Tuning a minibinder against a bacterial antidote protein

The target is a putative addiction module antidote protein from bacteria, or possibly one domain of it. The site spans a loop near its N-terminus and the helices and loops that follow, where hydrophobic side chains lie among many acidic ones.

Target sequence: MMKTTTSLYDVAEHLRTPEDMAAYLEACIEEADGDAVFIAKALGDIARAQGMTQVARDSGLSRESLYRALSGERSPSFDTILKVVTALGLKLSAGVRSEVEVT

The binder is a 91-residue minibinder that meets this site with four strands and a loop.

Starting design: VIIRYARRGGRWHLLIQVFRRDSSGRTYQEARYGREFDEIDDLRDAILSIARAHGMNARRVSVLESKEPEDSEEIRRQKREAARDVLRELQ

Structure prediction before any mutation:
């Protein structure tokens, strides 16, 4: 491949540091507004950036289970989400929601 | 809107994802833009043009400059300045 086109880009190519990954996850959680499937897909982006085989090992999931959980085709359990977040070297924290514009 | 950009191979790479929430509460990607530029000023202008076309203001936008270890101090400064400029212009 000689040049990048204006077609779709894989966001994983932009996630090279733990800081970038954390910032992306945080932004996606805000965009999701409670949509767990959307968050699972975001975790999938980060997992691809780190390596699915390594993340599966670190999370205690088979590669196939990890792939399915993060595909965005269904909502994974919260237990699965926590295992993946930990395996990615990230943590979840809670803050008070500010007043936000909701449609 | 999530806006992300990086400096790679002497060029600026921009990814913009625009999201919408349907009536069932699902968040979906309404639009996605991938662009490359030689100059940071062109990248910034493209961000503003796309964001304004979708009616976005600073409250609806997340600007995520990539923090790549190989970036020079000048590149890091340019990334931060572009983010500040975008958010200022969209207020």

All structures and effects described here come from computational prediction, and none has been measured. Each step makes one change to the binder and is compared with the best design so far, and a change is carried forward only if it improves on that design.

Step 1. Is E70Q a good idea or a bad idea for binding? Prediction: neither, really; modelled binding holds steady. In the starting design, binder loop residue E70 forms a salt bridge with target R16. Glutamine has a similar size but no charge, and it finds no lasting contact, which suggests that the bridge contributes little.

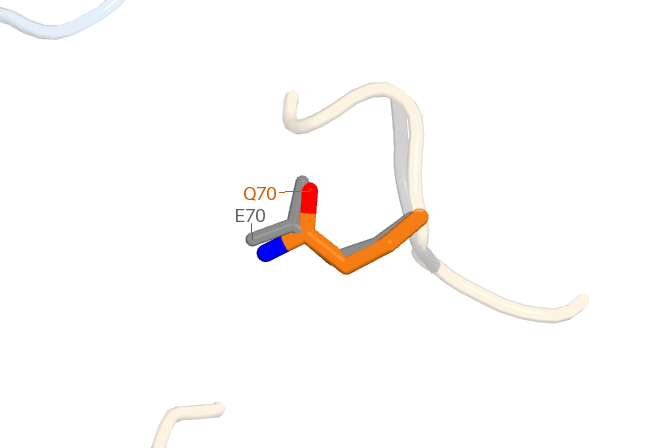
E70Q, with the old binder laid onto the new pose, the old side chain gray and the new one orange; target residues, blue in close-ups, are too distant to be drawn here. The close-ups each come from a single predicted structure, whose polar contacts are dashed; the text counts only contacts that most of the models share.

Step 2. After E36D, does the binder bind the target more or less avidly? Prediction: apparently neither; computed binding looks unchanged. Binder E36, on strand 3, hydrogen-bonds to target Y9 and rests against it. The shorter aspartate keeps the bond but gives up the packing, while binder L15 comes into contact with the same tyrosine, perhaps compensating.

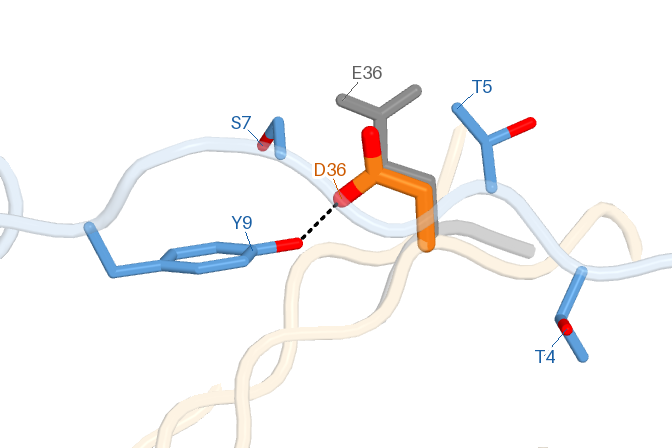
E36D, shown with target T4, T5, S7 and Y9.

Step 3. Is the E70N variant a stronger binder than the best design so far, or a weaker one? Prediction: neither; it is expected to bind equivalently. Neutral asparagine cannot keep the salt bridge to target R16, and the pose shifts. Binder E68 loses its own bridge to that arginine, and binder R8 and E36 lose hydrogen bonds. In exchange, binder L15, L64 and K67 settle against target Y9, A27 and E19, respectively.

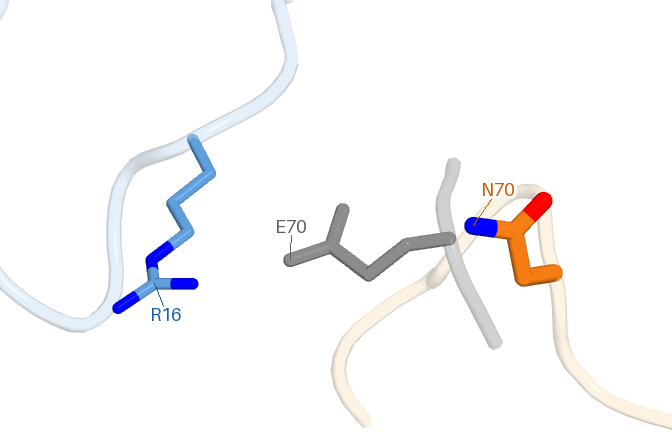
E70N, shown with target R16.

Step 4. If the P69Q variant were made, would it lose its grip on the target? Prediction: no, its modelled grip stays the same. Binder loop residue P69 only grazes target T17, and the more flexible glutamine has no steady partner. The pose moves, bringing binder L64 against target A27 and breaking the bridge from binder E70 to target R16, which again looks dispensable.

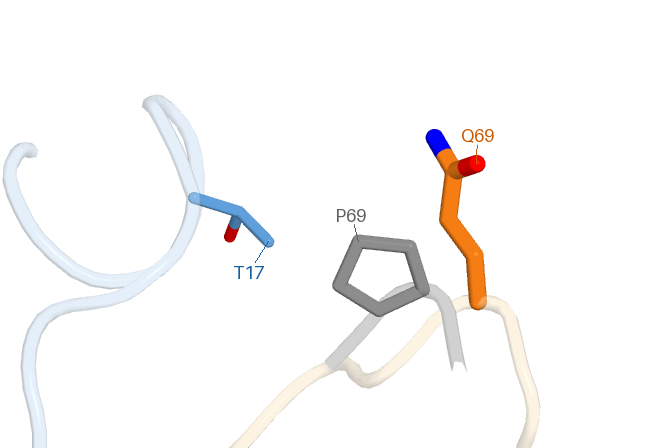
P69Q, shown with target T17.

Step 5. Does R32Q hurt or help binding to the target? Prediction: it helps computed binding, and R32Q is carried forward. At this strand 3 position, arginine and glutamine both hydrogen-bond to the backbone of target Y9. A smaller, neutral side chain can evidently make that bond too, but the contacts do not explain the gain.

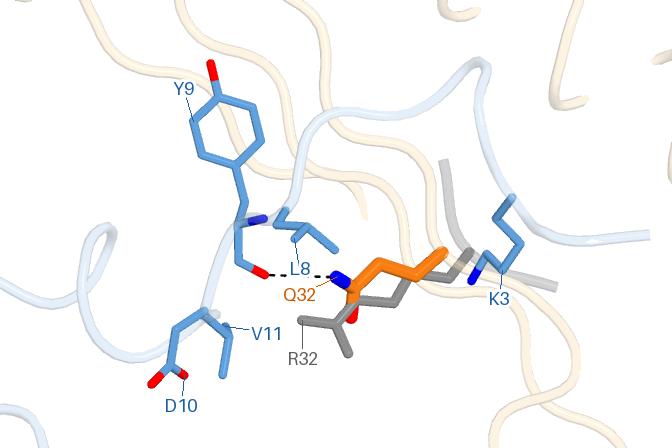
R32Q, shown with target K3, L8, Y9, D10 and V11.

Step 6. Now G34S, on top of R32Q: good idea or bad idea? Prediction: neither; expected affinity holds steady. Binder G34, on strand 3, lightly brushes target T6, S7 and Y9. Serine adds a small side chain that leans on the tyrosine, while binder R4 loses a hydrogen bond to the backbone of target D20. The two effects may cancel.

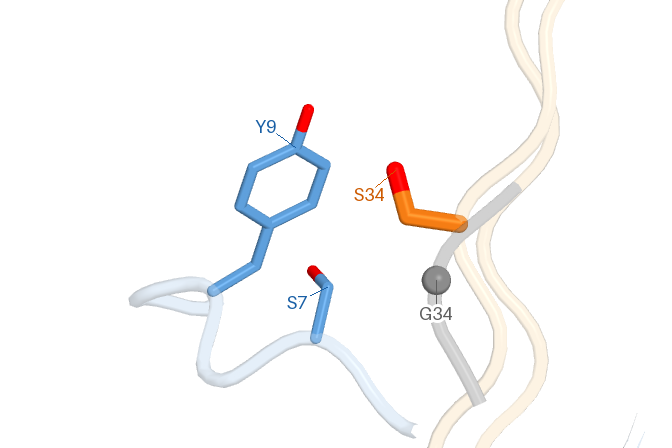
G34S, shown with target S7 and Y9.

Step 7. With R59M, is the target bound more or less avidly? Prediction: neither, it seems; modelled binding is much the same. Binder R59 sits in a loop and only skims target E99, and methionine makes no lasting contact. Binder R60 picks up target E30 and binder L64 reaches target A27, without a net benefit.

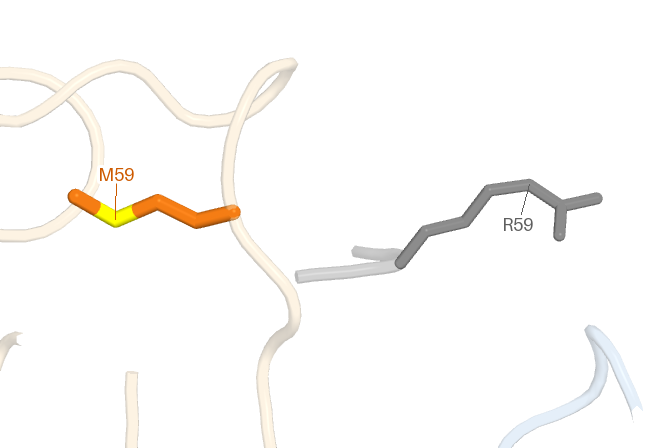
R59M, with the old binder laid onto the new pose and no target residue near enough to be drawn.

Step 8. Which better describes the L64K variant: stronger than the best design so far, or weaker? Prediction: it is expected to be a far weaker binder. Binder L64, on strand 4, lies against A23 in a target helix. With lysine there, the binder cannot be placed reliably, so its new contacts are unknown. A likely cause is the cost of burying a charge against a nonpolar patch.

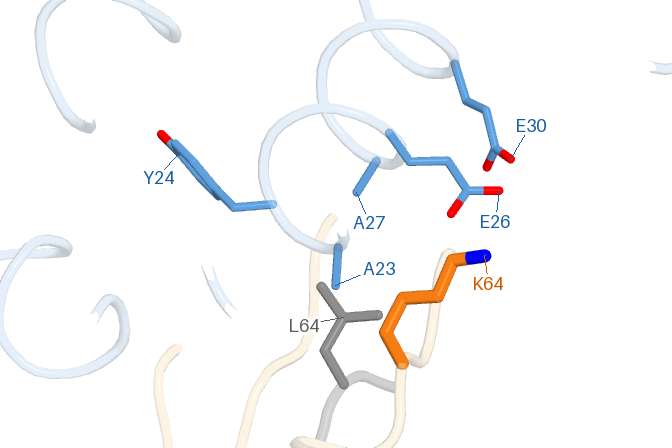
L64K, shown with target A23, Y24, E26, A27 and E30.

Step 9. Would the I2K variant lose its hold on the target? Prediction: yes, its modelled grip loosens. Binder I2, on strand 1, nestles among target Y24, A27, C28 and E31. The lysine variant yields no trustworthy arrangement of the complex. Despite the nearby glutamate, this mostly hydrophobic helix face probably needs a nonpolar partner.

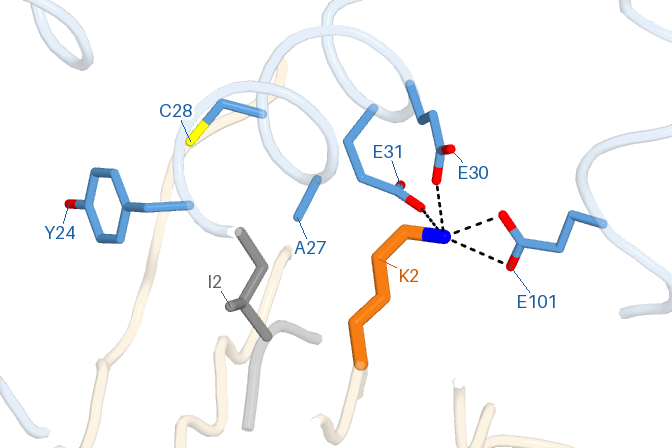
I2K, shown with target Y24, A27, C28 and E31, among others.

Step 10. Does E36V help binding or hurt it? Prediction: neither; computed affinity stays level. Valine suits a strand, but its side chain cannot make the hydrogen bond from binder E36 to target Y9, and it finds no other steady contact. The bridge between binder E70 and target R16 also goes. Neither interaction appears essential.

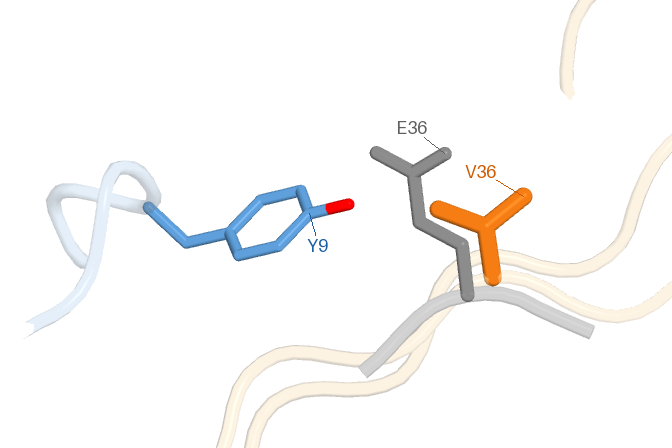
E36V, shown with target Y9.

Step 11. How about R26V: good idea or bad idea? Prediction: bad idea; modelled binding drops. Binder R26, on strand 3, pairs its charge with target D35 and lies against target V37. Short, neutral valine does neither, keeping only a faint touch on the aspartate, which plausibly explains the drop. Elsewhere, binder E68 loses its bridge to target R16, and binder L64 gains target A27.

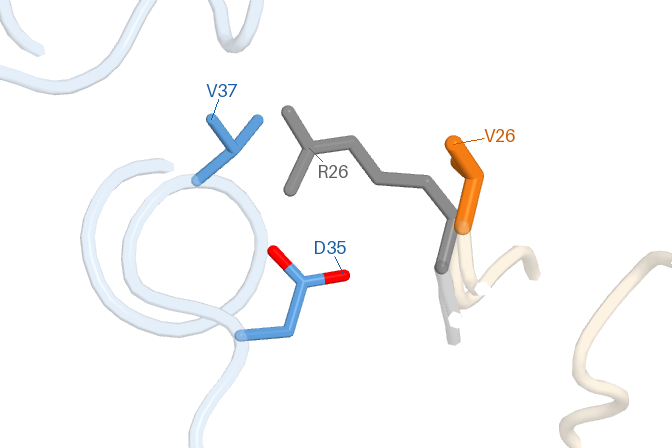
R26V, shown with target D35 and V37.

Step 12. After E36W, is binding more avid or less? Prediction: apparently neither; computed binding is unchanged. Tryptophan loses the hydrogen bond to target Y9 and, for all its bulk, gains no stable contact. Binder H13 engages target H14 and binder L64 meets target A27, while binder R4 releases the backbone of target D20. Position 36 seems to tolerate very different side chains.

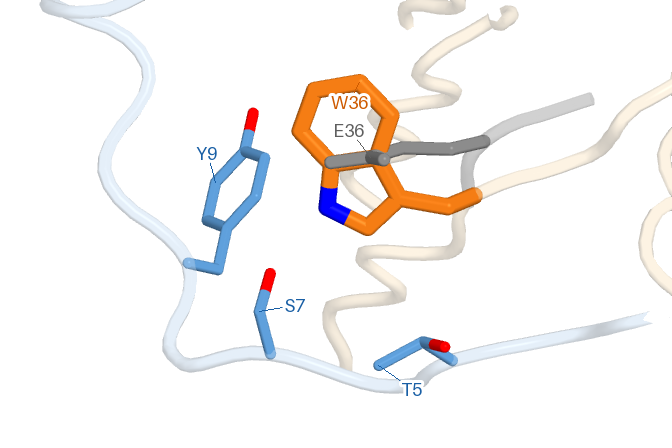
E36W, shown with target T5, S7 and Y9.

Step 13. Does R4L give a stronger binder than the best design so far, or a weaker one? Prediction: a far stronger one, as modelled, so R4L joins R32Q. Binder R4, on strand 1, rests on target H14 and holds target D20 through a salt bridge and a hydrogen bond to its backbone. Leucine gives up those polar links and packs against target V11 and H14. Binder Q17 also gains a hydrogen bond to target Y24, while binder E70 loses its bridge to target R16. This partly hydrophobic spot probably suits leucine because it avoids the cost of stripping water from a charge.

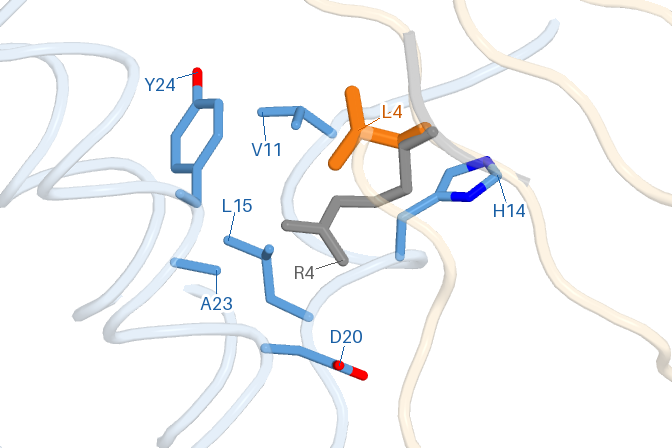
R4L, shown with target V11, H14, L15, D20, A23 and Y24.

Step 14. If R26W were added, would the binder lose grip? Prediction: yes, its grip is expected to loosen. Tryptophan keeps the packing against target V37 but cannot form a salt bridge with target D35. Nearby, binder R21 stops packing against target D33, and binder T27 loses its hydrogen bond to the backbone of target A32. Both valine and tryptophan fall short here, which points to the arginine's charge as the useful feature.

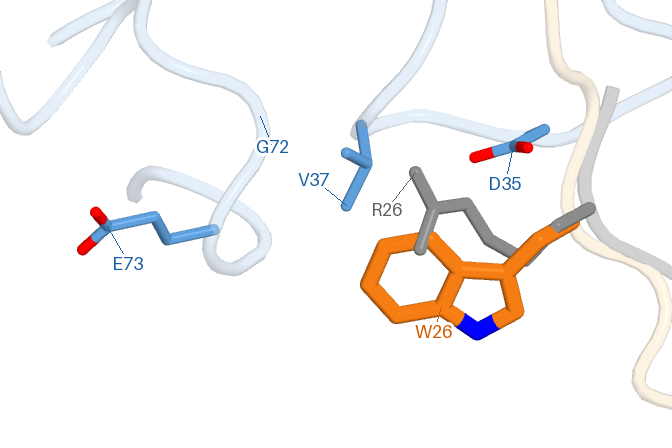
R26W, shown with target D35, V37, G72 and E73.

Step 15. Does H13R hurt or help? Prediction: it helps modelled binding, and is kept alongside R4L/R32Q. Binder H13, on strand 2, makes only glancing contact with target H14. The longer arginine packs against target L8, and binder E36 now does so too. The gain may come from covering this leucine with the hydrocarbon parts of both side chains, since no new salt bridge appears.

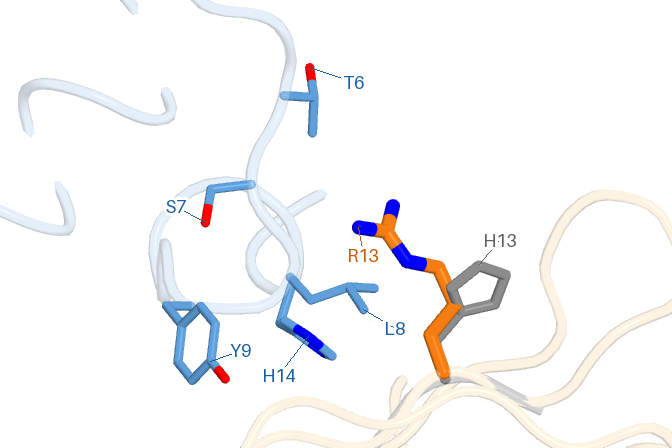
H13R, shown with target T6, S7, L8, Y9 and H14.

Step 16. Is E68D a good idea or a bad one? Prediction: neither, really; computed binding holds steady. Binder loop residue E68 by now scarcely reaches target R16 and T17. Aspartate puts its negative charge near that of target D20, but any repulsion seems too mild to matter.

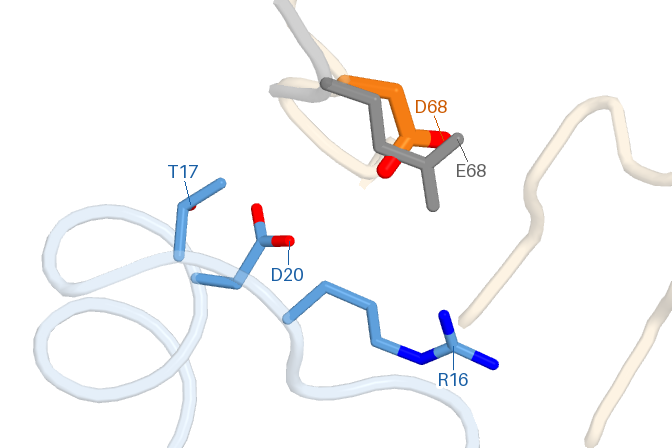
E68D, shown with target R16, T17 and D20.

Step 17. After K67D, does the binder hold the target more or less avidly? Prediction: far less avidly, as modelled. Binder loop residue K67 lies along target E19 and uses its own backbone to hydrogen-bond to target D20. Aspartate loses both contacts, probably because the two acidic residues repel it. New hydrogen bonds from binder S66 to target D20 and from binder R60 to the backbone of target E30 do not make up the loss.

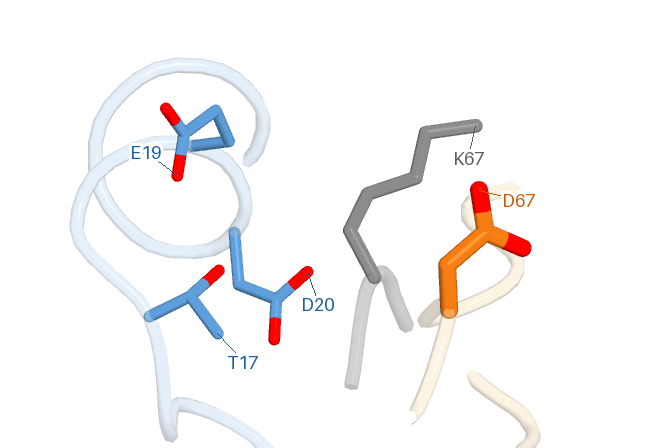
K67D, shown with target T17, E19 and D20.

The best design in the series is R4L/H13R/R32Q, which is predicted to bind far better than the start and has a confidently modelled interface.

Final design: VIILYARRGGRWRLLIQVFRRDSSGRTYQEAQYGREFDEIDDLRDAILSIARAHGMNARRVSVLESKEPEDSEEIRRQKREAARDVLRELQ

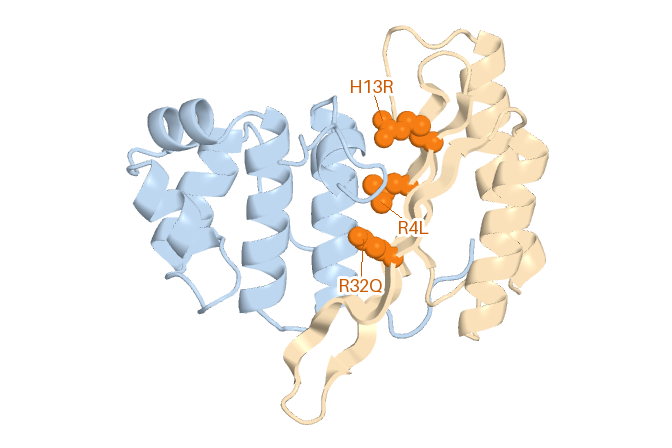
The whole final complex, with the target pale blue, the binder pale orange and the side chains of R4L/H13R/R32Q as orange spheres.

What does this target want from a binder? The predictions favor nonpolar side chains against its helices: binder L4 on target V11 and H14, binder I2 on target Y24, A27 and C28, and binder L64 on target A23 and Y24. Along the target's N-terminal loop, they favor a long arginine at binder position 13, reaching target L8, and glutamine over arginine at position 32, beside target Y9.

Near the acidic patches, they favor positive residues: binder R26 at target D35, and binder K67 by target E19 and D20. Binder V1, R8, L15, Q17, F19, R21 and T27 also contact the target, though no step tests them.

The predictions argue against lysine at binder positions 2 and 64, arginine at 4, a hydrophobic replacement at 26 and aspartate at 67. Binder positions 34, 36, 59, 68, 69 and 70 accept the changes tried with little effect on computed binding.